Side-chain recognition between a minibinder and a DUF1416 protein

The target is a DUF1416 domain-containing protein from an Actinomycetes bacterium: MCGANPERTQTGDYAITGTVAVDGVRRPGAYVRLLDKDGEFVAESPTSREGSFAFFAAPGDWTVRLILPTGSIDRRTVLTEKGGASVEFAV

The starting design is a helical minibinder of 87 residues: SGVSEAKVRRYFEYELRQILLLALGNPGARHMSIEEAVRRVRASPAARERVREQLELYRAFPPERGDEAAEAARRLLIEYVEEVLLQ

The two are predicted to dock like this:
């Protein structure tokens, strides 16, 4: 289910969704950044109170970067014409 | 050096678009102009509530970044959201 888009599980929009958990606990307010295929900043958002995030983007190659005080963690993902990509951070 | 106005505008536009699309939650919104998305959000109590929730997250969890352009864009975004989307 899309974290930041709760009443609308039917997004046919291309969405990258996911969660952030730190030491097994969902972390609200963690900043997540969306980067394009060339590493260029596109958007960022804090996670919700449930530790979830969502980005709408065109199909293609994307990088999701979790930003922590001690550094960052990158996850690459691919949005296809089917829509929906899920990226999980468990740190 | 001073804050690049072009960078601030780019960050502002991308983040504004993400908030609008999130608030509308509709697959058809991806090709919508920012102006049309703003109009639809203003006309929808549910979309306005989702924008309000996102604004609350921004205020509760300010980013710990040193990038001046991103910080400037976020301040402008918060003001825009309150004055244009939420009234």
């Amino acid at each position: 289910m899309c974290g930041a888009n709760p009443e609308r599980t039917q997004t046919g929009d291309y969405a990258i969704t996911g969660t952030v958990a730190v030491d097994g606990v969902r972390r609200p307010g963690a900043y997540v950044r969306l980067l394009d295929k060339d590493g260029e900043f596109v958007a960022e958002s804090p996670t919700s109170r449930e530790g979830s995030f969502a980005f709408f983007a065109a199909p293609g190659d994307w990088t999701v970067r979790l930003i922590l005080p001690t550094g960052s963690i990158d996850r690459r993902t691919v949005l296809t014409e089917k829509g929906g990509a899920s990226v999980e951070f468990a740190v | 050096s001073g804050v690049s106005e072009a960078k601030v505008r780019r960050y502002f536009e991308y983040e504004l678009r993400q908030i609008l699309l999130l608030a509308l939650g509709n697959p058809g919104a991806r090709h919508m102009s920012i102006e049309e998305a703003v109009r639809r959000v203003r006309a929808s109590p549910a979309a306005r509530e989702r924008v309000r929730e996102q604004l609350e997250l921004y205020r509760a969890f300010p980013p710990e970044r040193g990038d001046e352009a991103a910080e400037a864009a976020r301040r402008l975004l918060i003001e825009y959201v309150e004055e244009v989307l939420l009234q």

The site lies mainly on the target's strands and neighbouring loops. It offers the aromatic rings of Tyr31, Phe41 and Phe56, nonpolar surface at Pro28, Gly29, Val42, Ala43 and Pro46, and charges at Arg33, Asp36, Glu40 and Glu44. All structures and binding changes here are computed by modelling, not measured. Mutations are always in the binder, and each variant is made from the best design so far.

All told, the L22M+F61I variant is predicted to bind much more weakly than the starting design. Binder Leu22, in helix 1, originally rests on target Phe56. Binder Phe61, in a loop, covers target Pro28, Gly29 and Pro46 while its backbone hydrogen-bonds to Tyr31. Branched isoleucine may fit that surface poorly, but the variant has no reliable pose, and the mutations cannot be judged separately.

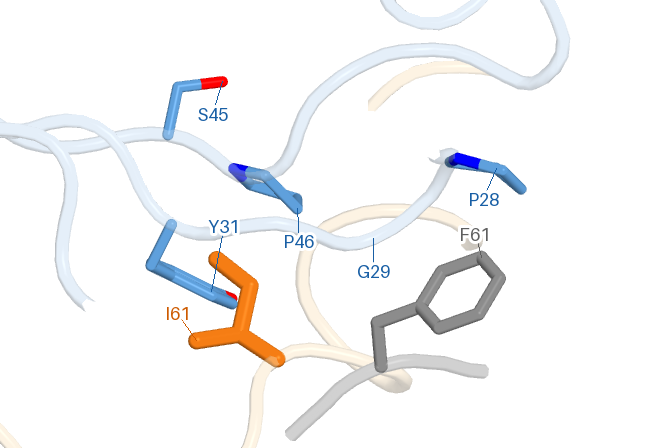
F61I laid onto the earlier pose near target Pro28, Gly29, Tyr31 and Pro46, with the old side chain gray, the new one orange and target residues blue. The close-ups each come from a single predicted structure, whose polar contacts are dashed; the description keeps to bonds found in a majority of the models.

R50E+E56R, compared with the starting design, produces looser predicted binding. In binder helix 4, position 50 makes no steady contact with either side chain, while Arg56 brings a positive charge near target Arg49, which Glu56 only grazed. Repulsion may contribute. The binder shifts, and although its Glu53 gains a salt bridge to Arg49, its Gln54 and Leu57 leave target Ser45 and Ser48.

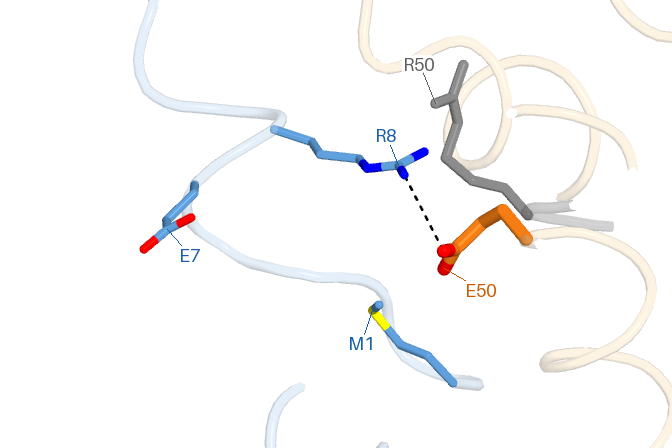
R50E with target Met1, Glu7 and Arg8.

With R30P+R74E, the binder is expected to underperform the starting design. Binder Arg30, in helix 2, lies against target Tyr14, and binder Arg74, in helix 5, hydrogen-bonds to target Tyr31 and forms a salt bridge with Glu44. Neither replacement holds a contact, and the pose moves. Proline tends to disturb helices and glutamate cannot pair with Glu44, so either could be responsible.

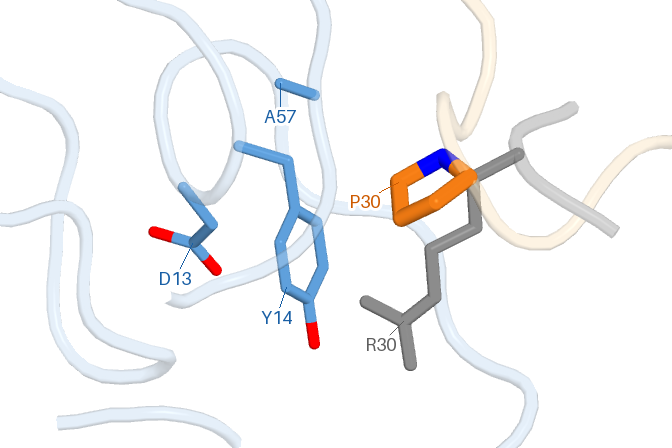
R30P with target Asp13, Tyr14 and Ala57.

In terms of predicted binding, A29E+F61R makes the binder far inferior to the starting design. Binder Ala29, in helix 2, has no steady partner to lose, whereas Phe61 gives up its ring for a flexible, charged chain over largely nonpolar target surface. That is the likelier cause, though the model cannot place this variant with confidence.

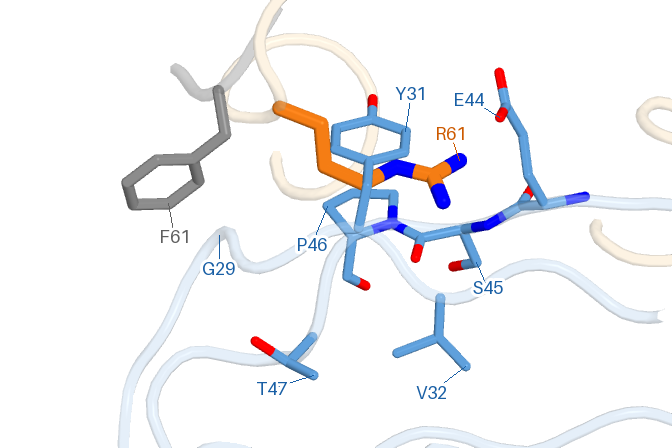
F61R laid onto the earlier pose near target Gly29, Tyr31, Glu44 and Pro46.

The affinity prediction for R50E+R74A is a steep decline. Binder position 50 again has no steady contact, and alanine at 74 is too short to reach target Tyr31 or Glu44. The pose shifts, breaking the hydrogen bond from binder Gln54 to target Ser45. Losing Arg74 plausibly matters, but R50E may share the cost.

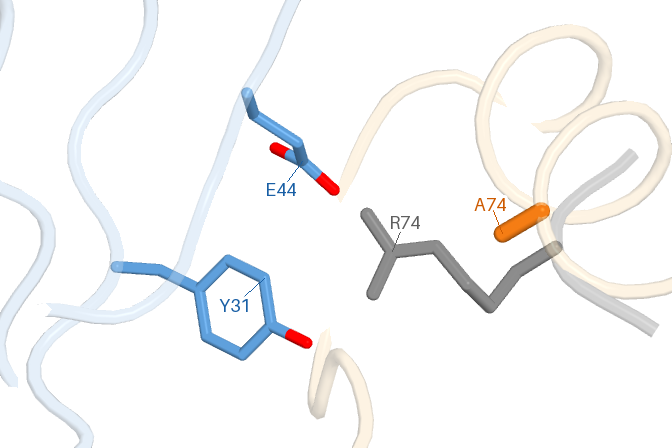
R74A with target Tyr31 and Glu44.

Overall, the R10E+L57F variant is modelled to bind far more weakly. The first mutation reverses a helix 1 charge that pairs with target Glu40, and the second enlarges a helix 4 side chain that sits against target Ser48. No dependable pose emerges to distinguish repulsion from crowding.

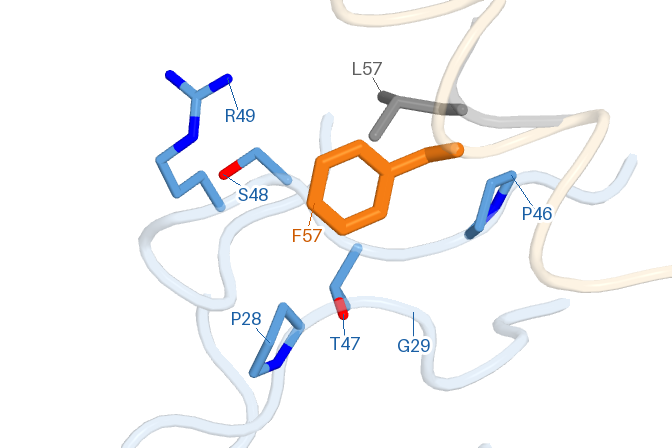
L57F with target Pro46, Thr47, Ser48 and Arg49.

Y11W+P27R, set against the starting design, gives weaker predicted binding. In helix 1, binder Trp11 keeps the tyrosine's contact with target Phe41 and also reaches Glu44. In helix 2, Arg27 abandons the proline's packing on target Gly12 and Asp13. The binder moves, and its Gln18 loses a hydrogen bond to the backbone of target Phe56, a loss the larger ring apparently does not offset.

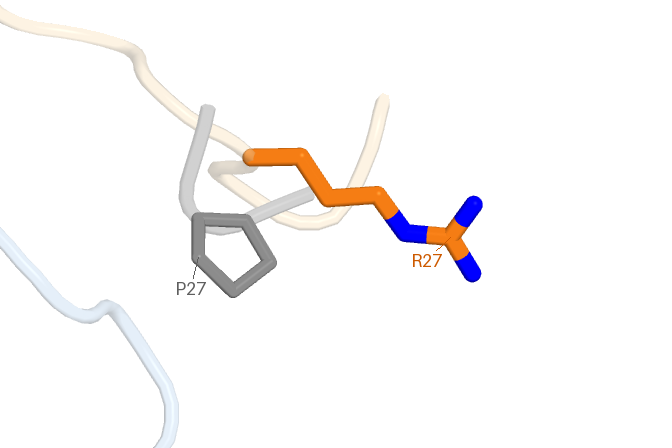
P27R with the old binder laid onto the new pose and no target residue close enough to draw.

As long as R74W is included, the binder is predicted to fall behind the starting design. Tryptophan only brushes target Tyr31 and cannot replace the salt bridge to Glu44, and the pose shifts. Since this mutation comes alone, it suggests that binder position 74 benefits from arginine's long, charged hydrogen-bond donor, for which bulk is no substitute.

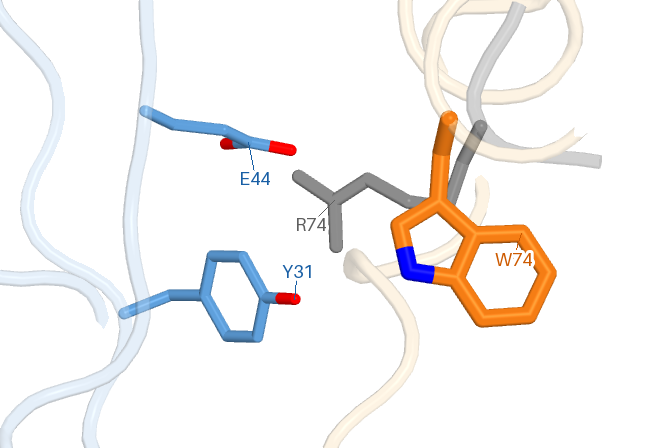
R74W with target Tyr31 and Glu44.

For binding, L57F alone presumably leaves the binder far inferior to the starting design, as the model finds no convincing pose. Binder Leu57 may occupy a space beside target Ser48 too tight for a rigid ring. This mutation could account for the earlier R10E+L57F result, leaving the effect of R10E unknown.

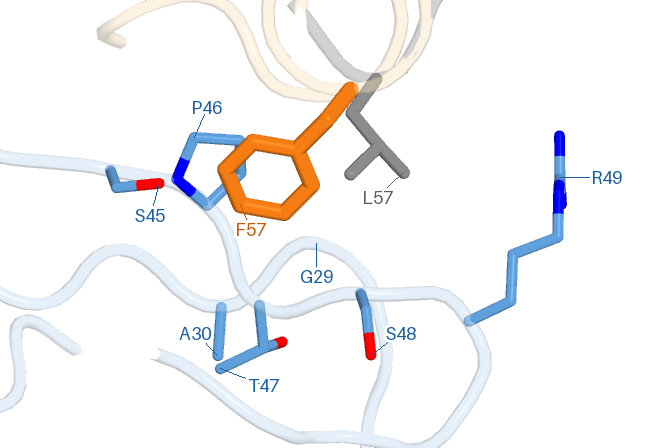
L57F laid onto the earlier pose near target Pro46, Thr47, Ser48 and Arg49.

The computed affinity of L57S+F61M shows a large decline, again without a trustworthy pose. Serine removes most of the nonpolar surface that binder Leu57 presents to target Ser48, and methionine keeps position 61 hydrophobic but offers no flat face to target Gly29 and Pro46. Their separate costs are unresolved.

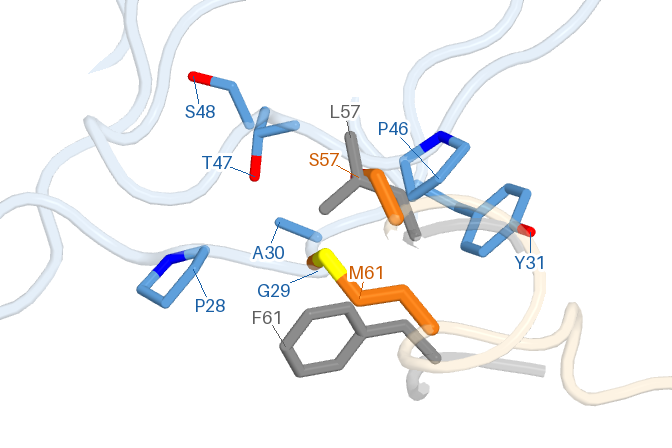
L57S+F61M laid onto the earlier pose near target Gly29, Tyr31, Pro46 and Ser48.

Taken together, P27E+Q54Y is predicted to bind much more weakly. Binder Glu27 loses the proline's contact with target Gly12 and Asp13, and Tyr54 trades the glutamine's hydrogen bond to target Ser45 for packing on Pro46. In the altered pose, binder Tyr14 slides from target Val42 to Ala43, and binder Leu22 leaves target Phe56. The new contacts seem a poor exchange for the original arrangement.

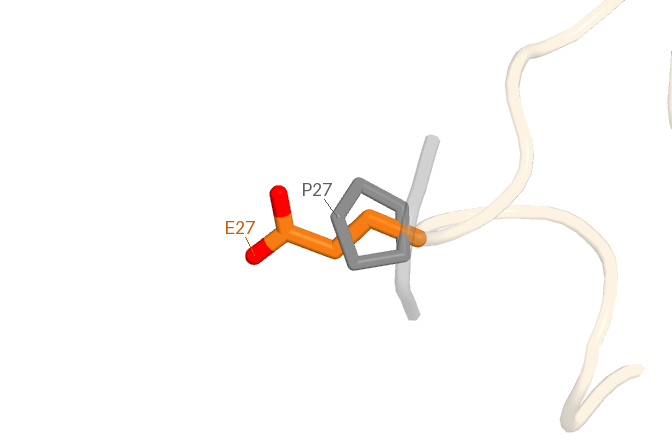
P27E with the old binder laid onto the new pose and no target residue close enough to draw.

Y58L+R65A, compared with the starting design, produces far looser predicted binding. Binder Tyr58, in helix 4, lays its ring on target Pro46, while the loop residue Arg65 sits near the like charge of target Arg33. Removing that charge would be expected to help, so suspicion falls on the lost ring, although there is no reliable pose to check.

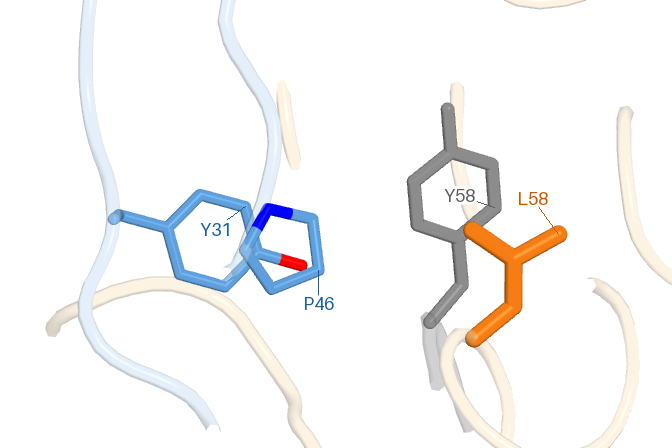
Y58L with target Tyr31 and Pro46.

With E15M+Y58W, the binder is expected to outbind the starting design. Binder Glu15, in helix 1, lies close to the like charge of target Glu44, and methionine removes that opposition while packing on target Phe41. Trp58 keeps an aromatic face on target Pro46. Binder Tyr14 also gains contact with Phe41, and binder Asp67 forms a salt bridge with target Arg33. Either mutation may supply the gain, and both are carried forward in the best design so far.

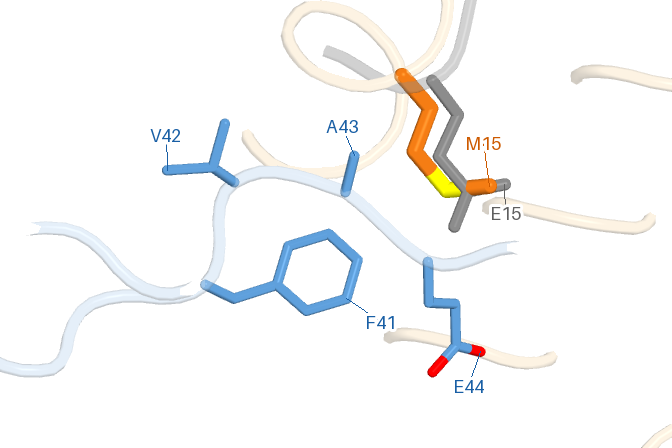
E15M with target Phe41, Val42, Ala43 and Glu44.

In predicted binding, F61I alone makes the binder far inferior to the best design so far. The ring of binder Phe61 over target Pro28, Gly29 and Pro46 is gone, and no well-defined pose remains. Hydrophobicity therefore seems insufficient here, and a flat shape probably matters, in keeping with the arginine and methionine variants.

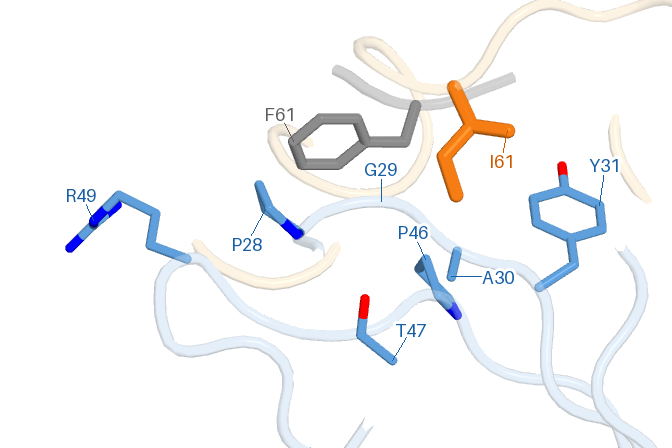
F61I with target Pro28, Gly29, Tyr31 and Pro46.

The affinity forecast for Y14R is an improvement. In helix 1, binder Tyr14 packs on target Phe41 and Val42. Arginine keeps the Val42 contact and hydrogen-bonds to the backbone of Phe41, so it may gain by combining a nonpolar stem with a polar tip near target Asp36 and Glu40. Binder Pro27 loses some packing, while binder Arg30 settles on target Tyr14. Y14R is retained.

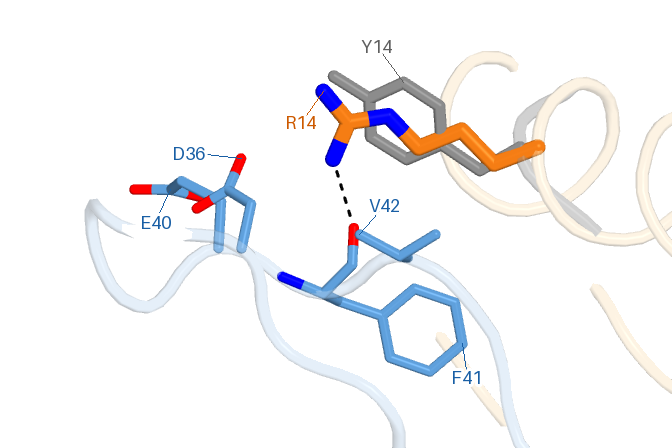
Y14R with target Asp36, Glu40, Phe41 and Val42.

All told, the F61Y variant is predicted to bind no differently from the best design so far. Binder Tyr61 covers target Pro28, Gly29 and Pro46 and keeps the backbone hydrogen bond to Tyr31. The ring appears to do the work, with no evident benefit from the hydroxyl, and the mutation is not kept.

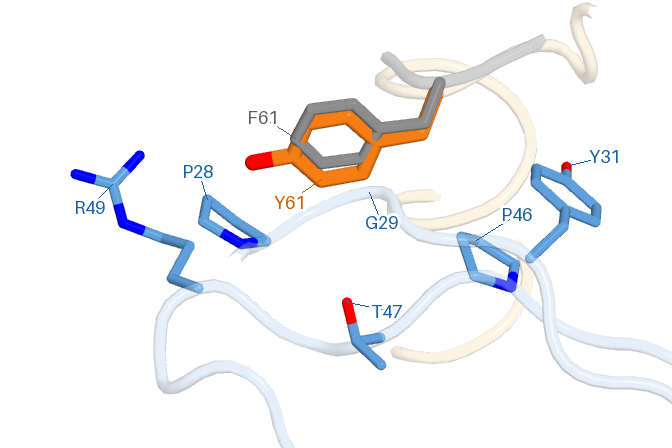
F61Y with target Pro28, Gly29, Tyr31 and Pro46.

N26D+F61H, compared with the best design so far, produces tighter predicted binding. Binder loop residue 26 goes from skimming target Phe56 to skimming Thr11. His61 gives up target Pro28, but its smaller ring still lies on Gly29 and Pro46, and the backbone bond to Tyr31 persists. Elsewhere, binder Arg14 gains a salt bridge with target Asp36, and binder Arg74 regains its hydrogen bond to Tyr31. The mutated residues' own contacts do not explain the gain, and both mutations are carried forward.

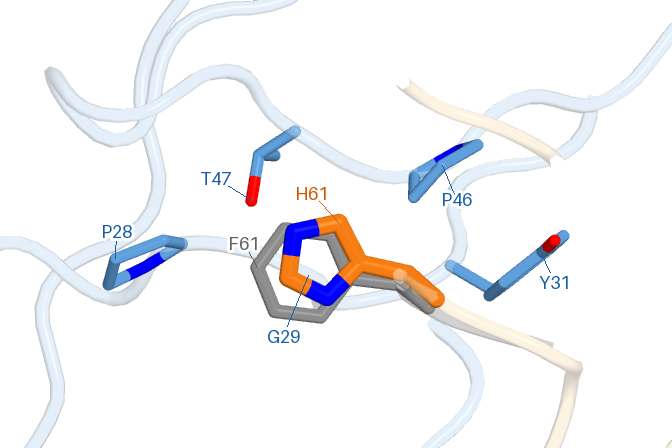
F61H with target Pro28, Gly29, Tyr31 and Pro46.

With R65Y, the binder is expected to track the best design so far closely. By now binder Arg65 hydrogen-bonds to the backbone of target Leu68 and rests on Pro69. Tyrosine instead packs on target Tyr31 and Ile67 and hydrogen-bonds to Glu44. The exchange appears even, and Arg65 stays.

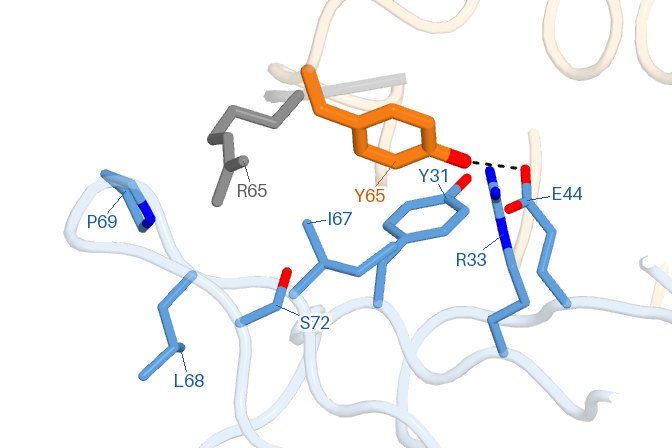
R65Y with target Tyr31, Glu44, Ile67, Leu68 and Pro69.

The best design overall carries Y14R+E15M+N26D+Y58W+F61H, has a confidently modelled interface, and is predicted to bind far better than the starting design: SGVSEAKVRRYFERMLRQILLLALGDPGARHMSIEEAVRRVRASPAARERVREQLELWRAHPPERGDEAAEAARRLLIEYVEEVLLQ

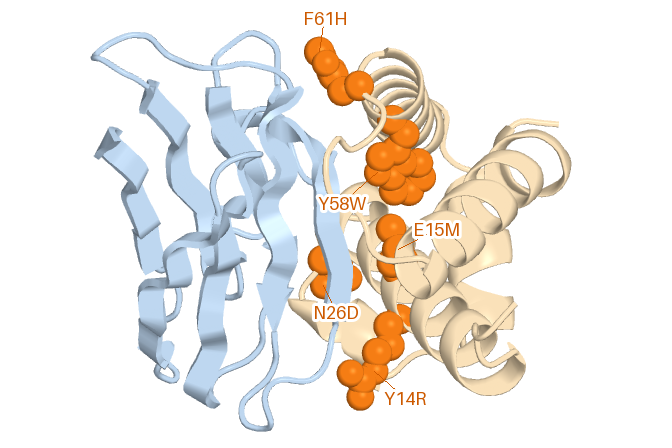
The whole final complex, with the target pale blue, the binder pale orange and the side chains that differ from the start as orange spheres.

The predictions favor a binder that covers the target's Gly29 and Pro46 with flat rings. Binder position 61 accepts phenylalanine, tyrosine or histidine, while the aliphatic isoleucine is best avoided. Position 58 fares well with tyrosine or tryptophan, though it is never varied alone. Next to it, position 57 suits leucine rather than phenylalanine, and Gln54 supplies a hydrogen bond to target Ser45.

Along binder helix 1, the favored design places Tyr11 and Met15 on target Phe41, and Gln18, Leu21 and Leu22 on target Phe56. Arginine is preferred at binder position 14, where it reaches the target's backbone and Asp36, and at 74, beside target Tyr31. Binder Asp67 pairs with target Arg33, and position 65 tolerates arginine or tyrosine. With less certainty, since the evidence comes from paired mutations, the predictions also favor keeping binder Pro27 and avoiding like charges opposite target Glu44 and Arg49.